# Fitting a nanobody to a methionine-rich surface

How does a binder grip greasy, flexible side chains while satisfying the polar backbone between them? That is the problem posed by this site on a DUF306 domain-containing protein from Vibrio breoganii, where methionines and a phenylalanine lie among exposed peptide groups and a few charges.

Target sequence: MSDSQNLAGKWQVTHLNGEVIVAGGEIVRPSLLITERMEVSGNAGCNNFIGRAEYEAGSFRIPHMGMTMMFCAMPAMDVESTFAGAMKSWSVVSFENETLYLDGPNGQVVLERF

Starting nanobody (VHH): QVQLVESGGGLVQAGGSLRLSCAASGRTSSIKGYGWFRQAPGKEREIVGAIIRGDGIKYYADSVRGRVTISRDYAQNTVYLQMNSLKPEDTAVYYCAARGLIYDEDEDTFFPNLYWGQGTQVTVSS

Structure prediction before any mutation:
């Protein structure tokens, strides 16, 4: 299974902890570009970020997340805190068709390619 | 860790002024920016203004633009919100927030953190 190759691409977060993120108004879906070298970039809901992901033994994390430090409306900041918190810890990677699931101690993140 | 303590709230007549203070303590060298938020009864907490991307870059919400000024005392690790021409609509609990990137030696992680104060009540009477 070549999960590191399957991880590369452009992803948007559709669910956090089982709750759908409906983009619009003050709510922004996080986005994540993963390169074949595990470099990452995107938007966490409020701030843009860059970093380097790690993939080991079927698990994924972004242990170092450099980020702009602006403040947004509370819904966007809540999304960002949840997304960034989930990415800090190791999450088990699984796929269902084109949907990526990251399941970890700080939450579940569901992503779709876009 | 970072602790934030707001002060300076109170009762003020419409048209009046107040200066809120937010004293930061703990790992304050990791702080990259401060924000002021407010929450009126029955409403969600909303941004009032912030110092963004280090010193001197400031943002203010349209609802308060021209009536508030954020300033910072680096020696005292304190940020201020000067509010002028206050209106009854400004009645809210005002919160200080701080953002920083924290290195966690135990987990070898470098991550954004968001810290909140306890809030201070501002009441504007007509």
């Amino acid at each position: 299974m070549s999960d590191s190759q399957n991880l590369a691409g452009k992803w948007q977060v559709t669910h956090l902890n089982g709750e759908v993120i409906v983009a619009g108004g003050e709510i922004v879906r996080p986005s994540l570009l993963i390169t074949e070298r595990m470099e990452v970039s995107g938007n966490a809901g409020c701030n843009n970020f860059i970093g380097r992901a790690e993939y080991e033994a079927g698990s994924f994390r972004i242990p170092h997340m450099g980020m702009t430090m602006m403040f947004c409306a509370m819904p966007a900041m809540d999304v960002e805190s949840t997304f960034a918190g989930a990415m800090k810890s190791w999450s088990v990677v699984s796929f269902e068709n084109e949907t990526l699931y990251l399941d970890g101690p700080n939450g579940q993140v569901v992503l779709e390619r876009f | 860790q970072v602790q934030l303590v707001e002060s300076g709230g109170g009762l003020v007549q419409a048209g009046g002024s107040l200066r809120l203070s937010c004293a930061a303590s703990g790992r304050t060298s990791s702080i990259k920016g401060y924000g002021w938020f407010r929450q009126a009864p029955g409403k969600e907490r909303e941004i009032v203004g912030a110092i963004i991307r280090g010193d001197g870059i400031k943002y203010y919400a349209d609802s308060v633009r021209g009536r508030v000024t954020i300033s910072r005392d680096y020696a005292q690790n304190t940020v201020y919100l000067q509010m002028n021409s206050l209106k009854p609509e400004d009645t809210a609990v005002y919160y200080c927030a701080a953002r920083g990137l924290i290195y966690d030696e135990d987990e070898d992680t470098f991550f954004p953190n968001l810290y909140w104060g306890q809030g201070t009540q501002v009441t504007v009477s007509s």

All structures and binding outcomes here are computational estimates, and none has been measured. Numbering is sequential along each chain and follows no antibody scheme. Every swap is in the binder, and each mutant is built on and compared with the incumbent, the best design so far.

## Mutant 1

Is Gly33Gln/Ala50Val/Phe110Tyr a favorable change for binding?

Prediction: No, unfavorable. In the starting design, binder Ala50 rests against target Phe71, which binder Gly33 grazes, while binder Phe110 lies against target His64. The mutant cannot be placed reliably. Crowding around the target's Phe71 is plausible, but no single swap can be blamed.

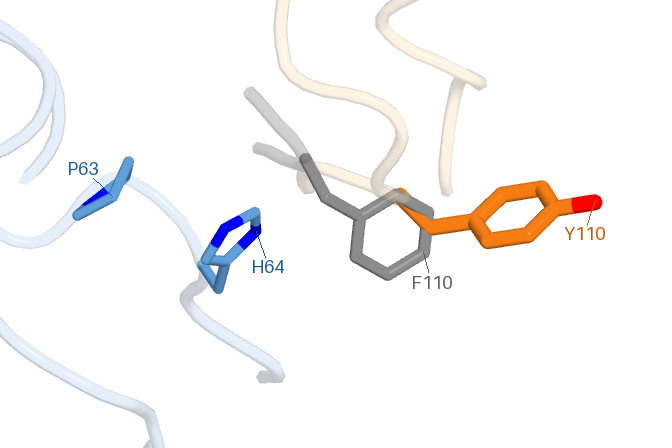
Phe110Tyr beside target Pro63 and His64, with the old side chain gray, the new one orange and target residues blue. The close-ups each come from a single predicted structure, whose polar contacts are dashed; the text goes by what most predictions agree on, which may be fewer bonds.

## Mutant 2

Would Arg99Asn/Thr109Lys/Phe111Tyr leave binding unaffected?

Prediction: No, binding would drop. Binder Arg99 forms a salt bridge with target Glu80, and binder Thr109 and Phe111 touch target Pro63 and Lys88. The new contacts are uncertain, but neutral asparagine cannot keep that bridge, and the added lysine might repel the target's Lys88.

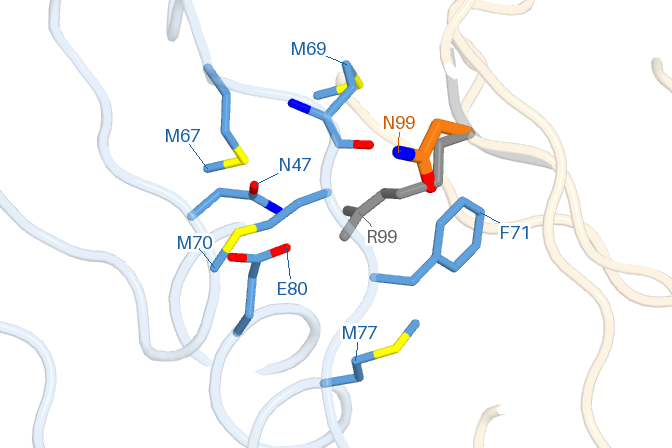
Arg99Asn, overlaid on the earlier pose, near target Met70, Phe71 and Glu80.

## Mutant 3

Is Arg99Lys/Phe110Leu expected to increase affinity?

Prediction: Yes, a large increase is expected, and this becomes the incumbent. Binder Lys99 keeps the bridge to target Glu80 and a hydrogen bond to target Met70's backbone. Binder Leu110 preserves backbone pairing with target Pro63 and Met65, so that pairing needs no aromatic ring. Binder Asp108 gains a hydrogen bond to target His64, while some packing on target Met69, Ala84 and Lys88 is lost. These modest shifts do not explain so large a gain.

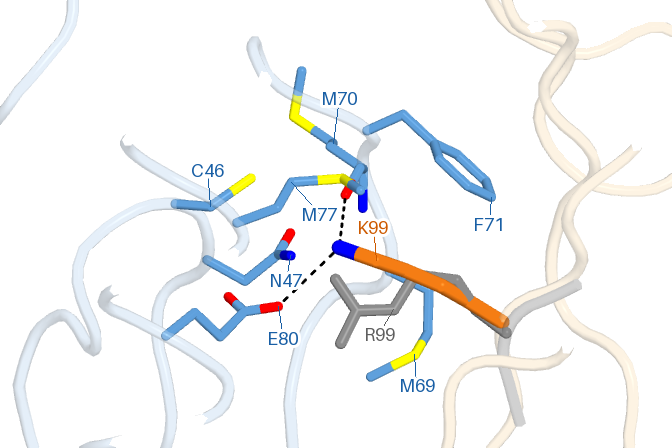
Arg99Lys among target Met69, Met70, Phe71 and Glu80.

## Mutant 4

Is Tyr34Phe predicted to strengthen or weaken binding?

Prediction: Neither; binding stays about the same, and the incumbent remains. Both rings only brush target Phe71, suggesting that the hydroxyl adds little. The new bond from binder Asp108 to target His64 disappears without evident cost.

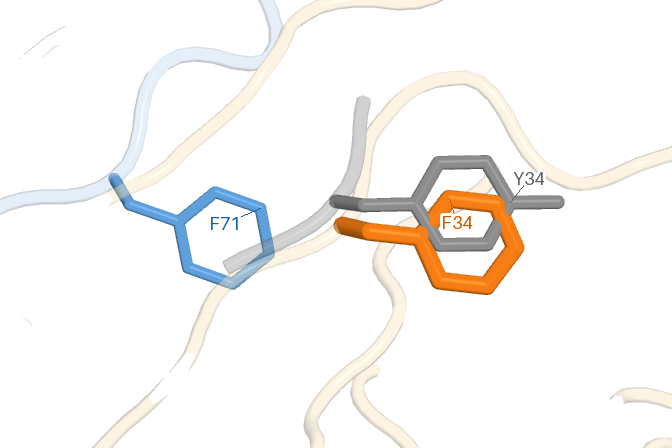
Tyr34Phe beside target Phe71.

## Mutant 5

What does Ala97Asp/Lys99His do to target engagement?

Prediction: Probably much weaker engagement. Binder Ala97 and Lys99 both sit against target Phe71, and no dependable arrangement emerges once they are replaced. Aspartate may bury a charge beside that ring, while the shorter, mostly neutral histidine is probably a poor partner for target Glu80.

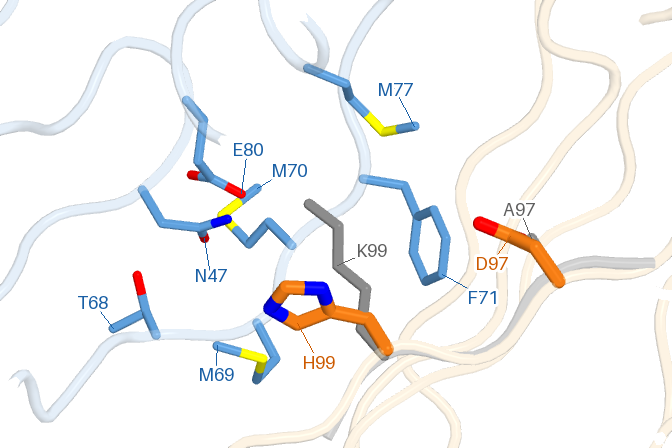
Ala97Asp/Lys99His, overlaid on the earlier pose, near target Met70, Phe71 and Glu80.

## Mutant 6

Does Lys99Tyr hurt binding?

Prediction: Yes, severely. This lone swap shows how sensitive binder position 99 is. The mutant's placement is unresolved, but a bulky, uncharged ring seems unable to replace a slender cation that reaches both Glu80 and the Met70 backbone of the target.

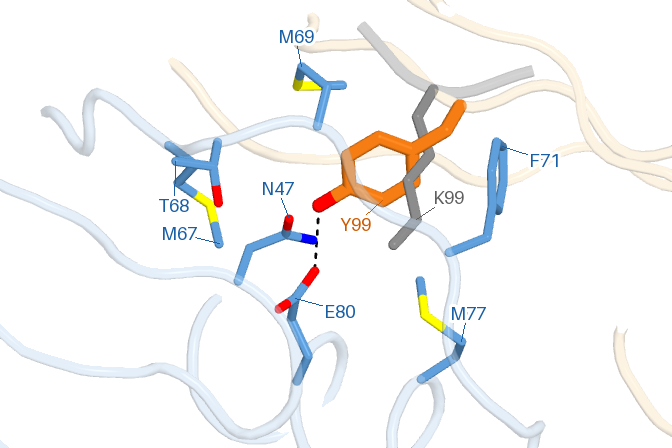
Lys99Tyr near target Met69, Phe71 and Glu80.

## Mutant 7

Could Tyr34Asn/Gly100Tyr be a favorable change?

Prediction: No, strongly unfavorable. Binder Tyr34 and Gly100 scarcely reach target Phe71 and Met69, respectively, and the mutant yields no trustworthy complex, so contacts explain little. Removing one ring or inserting the other may disturb the nanobody's own shape.

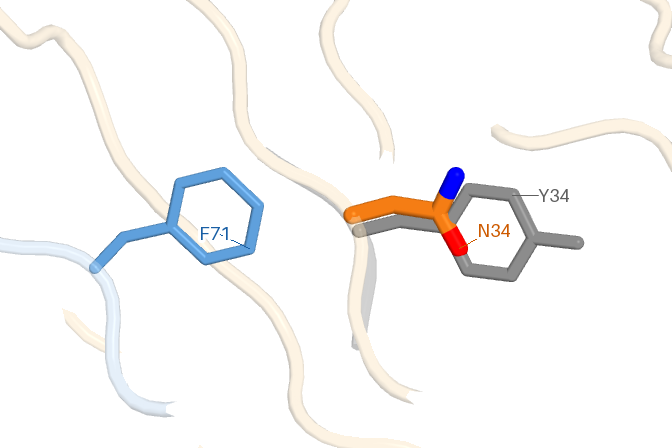
Tyr34Asn beside target Phe71.

## Mutant 8

Is it true that Gly33Ser would leave binding unaffected?

Prediction: No, binding would rise, and the swap is carried forward. Where glycine merely grazed target Phe71, serine packs against target Met69 and Phe71 and hydrogen-bonds to that methionine's backbone. A small polar side chain apparently fills spare room while satisfying a peptide group.

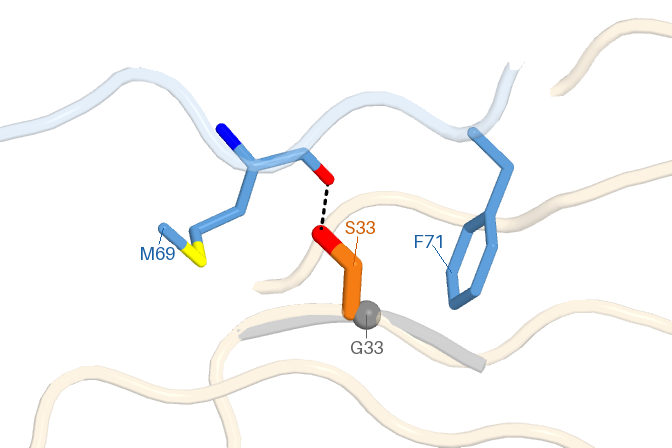
Gly33Ser beside target Met69 and Phe71.

## Mutant 9

Is Arg53Val/Leu101Met/Phe111Tyr expected to increase affinity?

Prediction: Yes, an increase is expected, and all three swaps join the incumbent. Binder Tyr111 adds hydrogen bonds to the backbone of target Ile62 and Lys88, gaining packing on target Ile62 and Ala84 while leaving Met87. Binder Met101 touches target Met69 as leucine did, and position 53 has no lasting contact either way. The backbone of binder Glu107 also gains a bond to target Arg61. Tyrosine's hydroxyl is an attractive explanation, but it is not isolated, and the same swap did not rescue mutant 2.

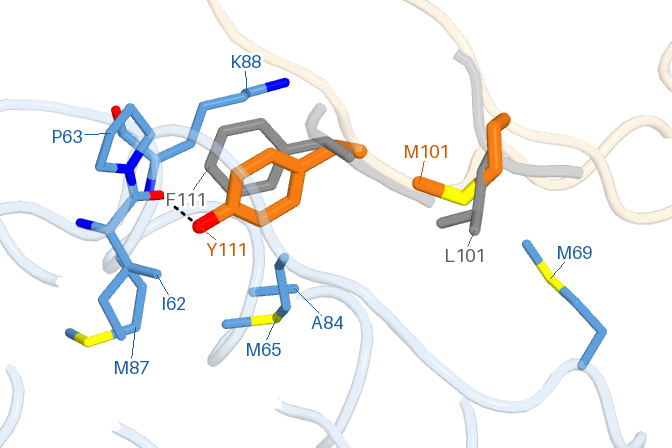
Phe111Tyr and Leu101Met with target Ile62, Met69, Ala84 and Lys88.

## Mutant 10

Should Ile52Met/Ile57Ser/Gly100Ala strengthen or weaken binding?

Prediction: Neither; binding stays about level, and the swaps are not kept. Binder Met52 settles against target Met69, which isoleucine only skimmed. Position 57 still lacks a steady partner, and position 100 remains marginal. Extra contact does not always bring a gain.

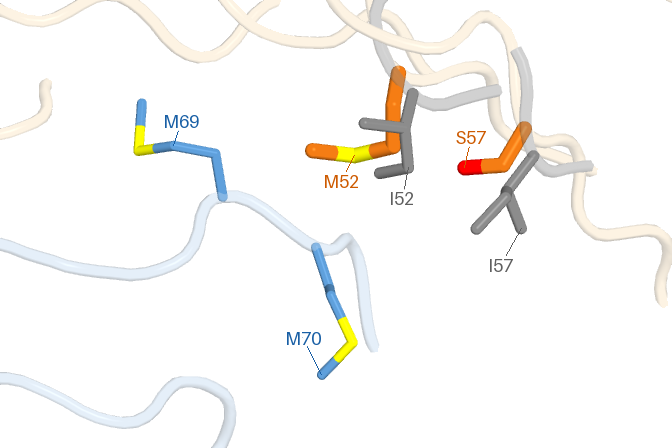
Ile52Met and Ile57Ser with target Met69 and Met70.

## Mutant 11

How does Gly100Ala/Tyr111Gly affect target engagement?

Prediction: Probably weaker engagement. Glycine at binder position 111 gives up tyrosine's hydrogen bonds and packing, leaving a faint touch on target Lys88. Binder Glu107 and Thr109 also lose their holds on target Arg61 and Lys88. Since mutant 10 tolerated Gly100Ala, the missing tyrosine is the likelier cause.

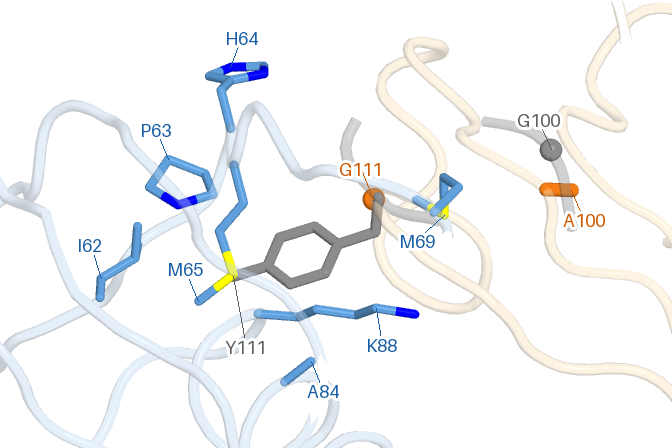
Tyr111Gly and Gly100Ala with target Ile62, Pro63, Met69 and Lys88.

## Mutant 12

Does Ser33Leu/Tyr34Trp/Gly35Val hurt binding?

Prediction: Yes, greatly. Three consecutive binder residues near target Phe71 all grow, and serine's hydroxyl is removed. Overfilling is a reasonable guess, though there is no reliable model of the new contacts.

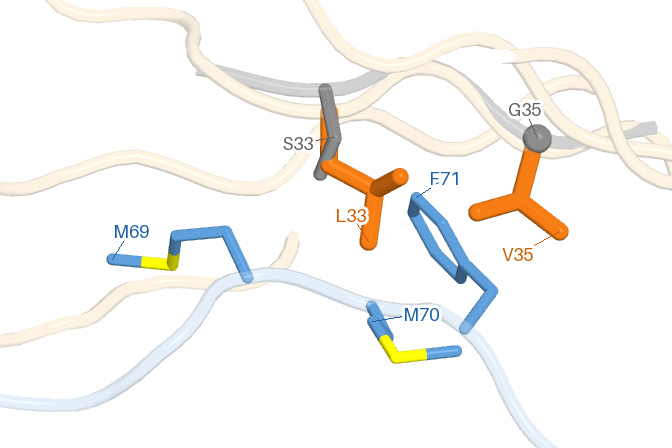
Ser33Leu and Gly35Val, overlaid on the earlier pose, near target Met69, Met70 and Phe71.

## Mutant 13

Would you call Ser33Arg/Gly35Pro/Tyr59Asn favorable for binding?

Prediction: No, highly unfavorable. Binder Arg33 retains serine's contacts and Pro35 now presses on target Phe71, but binder Asn59 loses tyrosine's hydrogen bond to that residue's backbone. Binder Ala50 and Ala97 also lose contact with it, and binder Lys99 loses its bond to target Met70. The whole pocket seems disturbed, with no single swap clearly responsible.

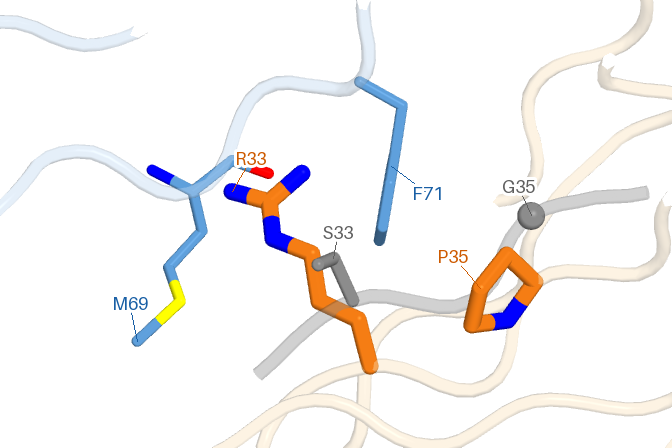
Ser33Arg and Gly35Pro beside target Met69 and Phe71.

## Mutant 14

Would binding be unaffected by Ile52Met/Lys99Arg/Tyr111Trp?

Prediction: No, it would drop sharply. Binder Trp111 keeps only packing on target Lys88, suggesting that it is too large for tyrosine's niche. Binder Met52 hardly reaches target Met69, and binder Ser33 and Glu107 each lose an interaction. Binder Arg99 matches lysine's contacts but may still contribute to the drop, since it reverses part of mutant 3.

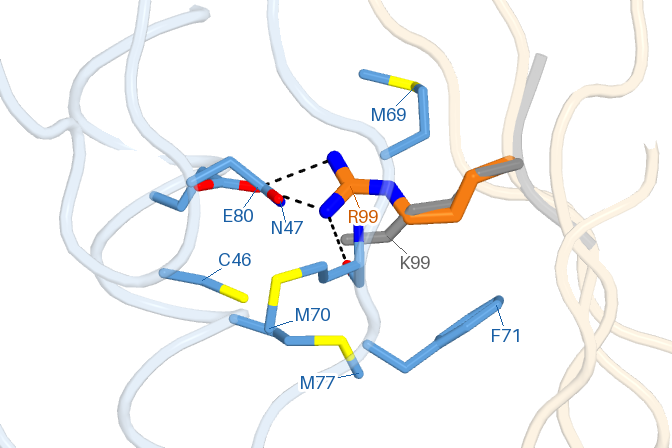
Lys99Arg among target Met69, Met70, Phe71 and Glu80.

## Mutant 15

Is Met101Val/Leu110Phe/Tyr111Phe expected to raise affinity?

Prediction: No; a decrease is expected. Binder Phe111 packs broadly but lacks tyrosine's bonds to target Ile62 and Lys88, and the shorter binder Val101 nearly loses target Met69. Binder Phe110 keeps leucine's contacts, while binder Glu107 releases target Arg61. Both polar and greasy losses may matter.

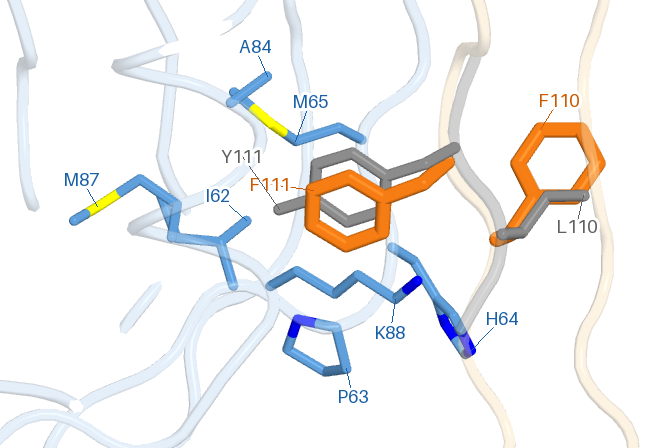
Tyr111Phe and Leu110Phe with target Ile62, His64, Met65 and Lys88.

## Mutant 16

Is Gly100Ala alone predicted to strengthen or weaken binding?

Prediction: Neither; binding is about the same, so glycine stays. Either residue makes only glancing contact with target Met69. This supports assigning the loss in mutant 11 to Tyr111Gly.

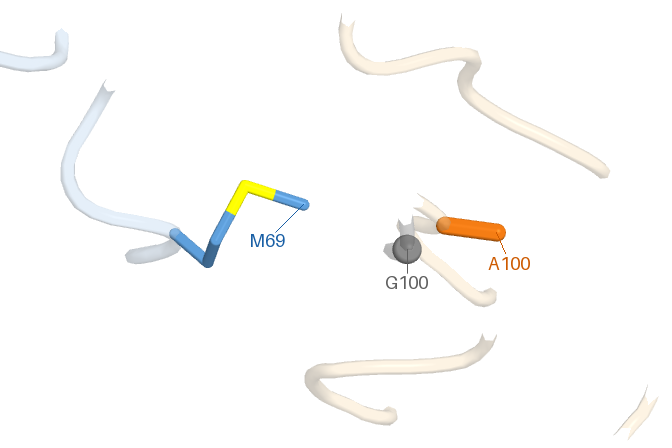
Gly100Ala beside target Met69.

## Mutant 17

What is the consequence of Ser33Pro/Leu110Phe/Tyr111Phe for engagement?

Prediction: Probably weaker engagement. All three positions keep their packing, and binder Leu114 gains contact with target Met77. However, hydrogen bonds to the backbone of target Met69, Ile62 and Lys88 vanish, as does the bond to target Arg61. Packing apparently does not make up for these polar links.

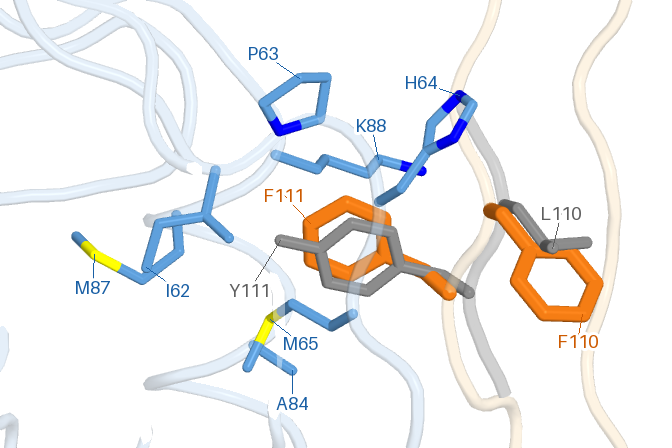
Tyr111Phe and Leu110Phe with target Ile62, Pro63, His64 and Lys88.

## Mutant 18

Does Gly35Ser hurt binding?

Prediction: No, binding is essentially unchanged, and the incumbent stands. Serine rests against target Phe71, which glycine hardly reached. There seems to be room for a small side chain, but no reward.

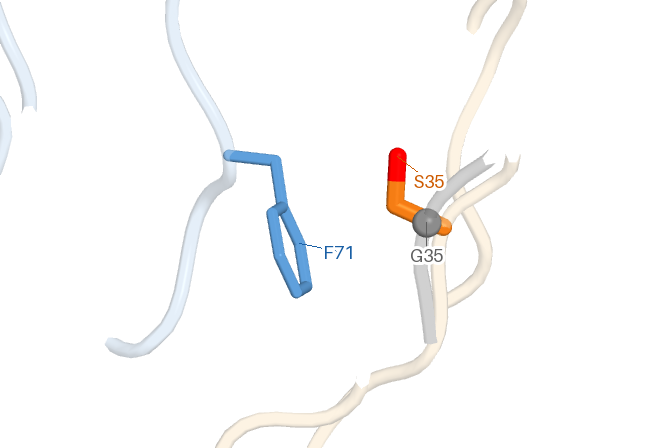
Gly35Ser beside target Phe71.

## What this target wants

The best design is mutant 9, which carries Gly33Ser/Arg53Val/Arg99Lys/Leu101Met/Phe110Leu/Phe111Tyr. It is predicted to bind far better than the start, with a confidently modelled interface.

Final sequence: QVQLVESGGGLVQAGGSLRLSCAASGRTSSIKSYGWFRQAPGKEREIVGAIIVGDGIKYYADSVRGRVTISRDYAQNTVYLQMNSLKPEDTAVYYCAAKGMIYDEDEDTLYPNLYWGQGTQVTVSS

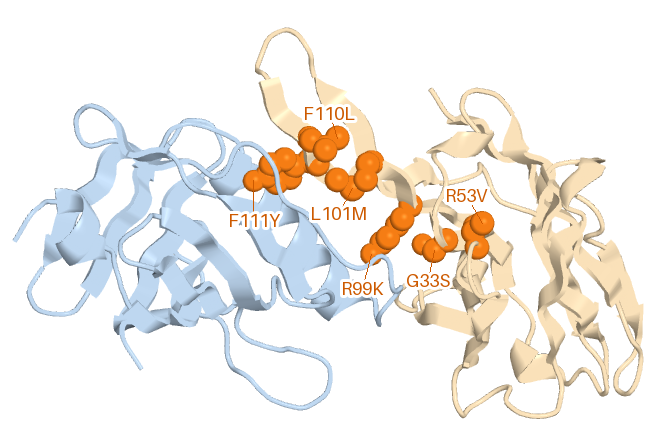
The final complex, with the target pale blue, the binder pale orange and side chains that differ from the start as orange spheres.

The predictions favor a hydrophobic cradle for target Phe71, formed by binder Phe37, Ile47, Ala50, Ala97 and Leu114, with binder Tyr59 bonding to its backbone. Alongside, binder Trp116 covers target Met74 and Met77, and methionine or leucine at binder position 101 meets target Met69.

Around that core, they favor binder side chains that both pack and hydrogen-bond to the target's backbone: a small serine at 33, a tyrosine at 111, and a lysine at 99 that also pairs with target Glu80. Binder position 110 pairs through its own backbone; leucine appears in the best designs, though it is never tested alone.

The predictions argue against tyrosine at binder position 99 and against stripping the ring from 111. Less certainly, because the swaps come in groups, they disfavor other neutral residues at 99, tryptophan or phenylalanine in place of Tyr111, a negative charge at 97, and heavy bulk across 33 to 35.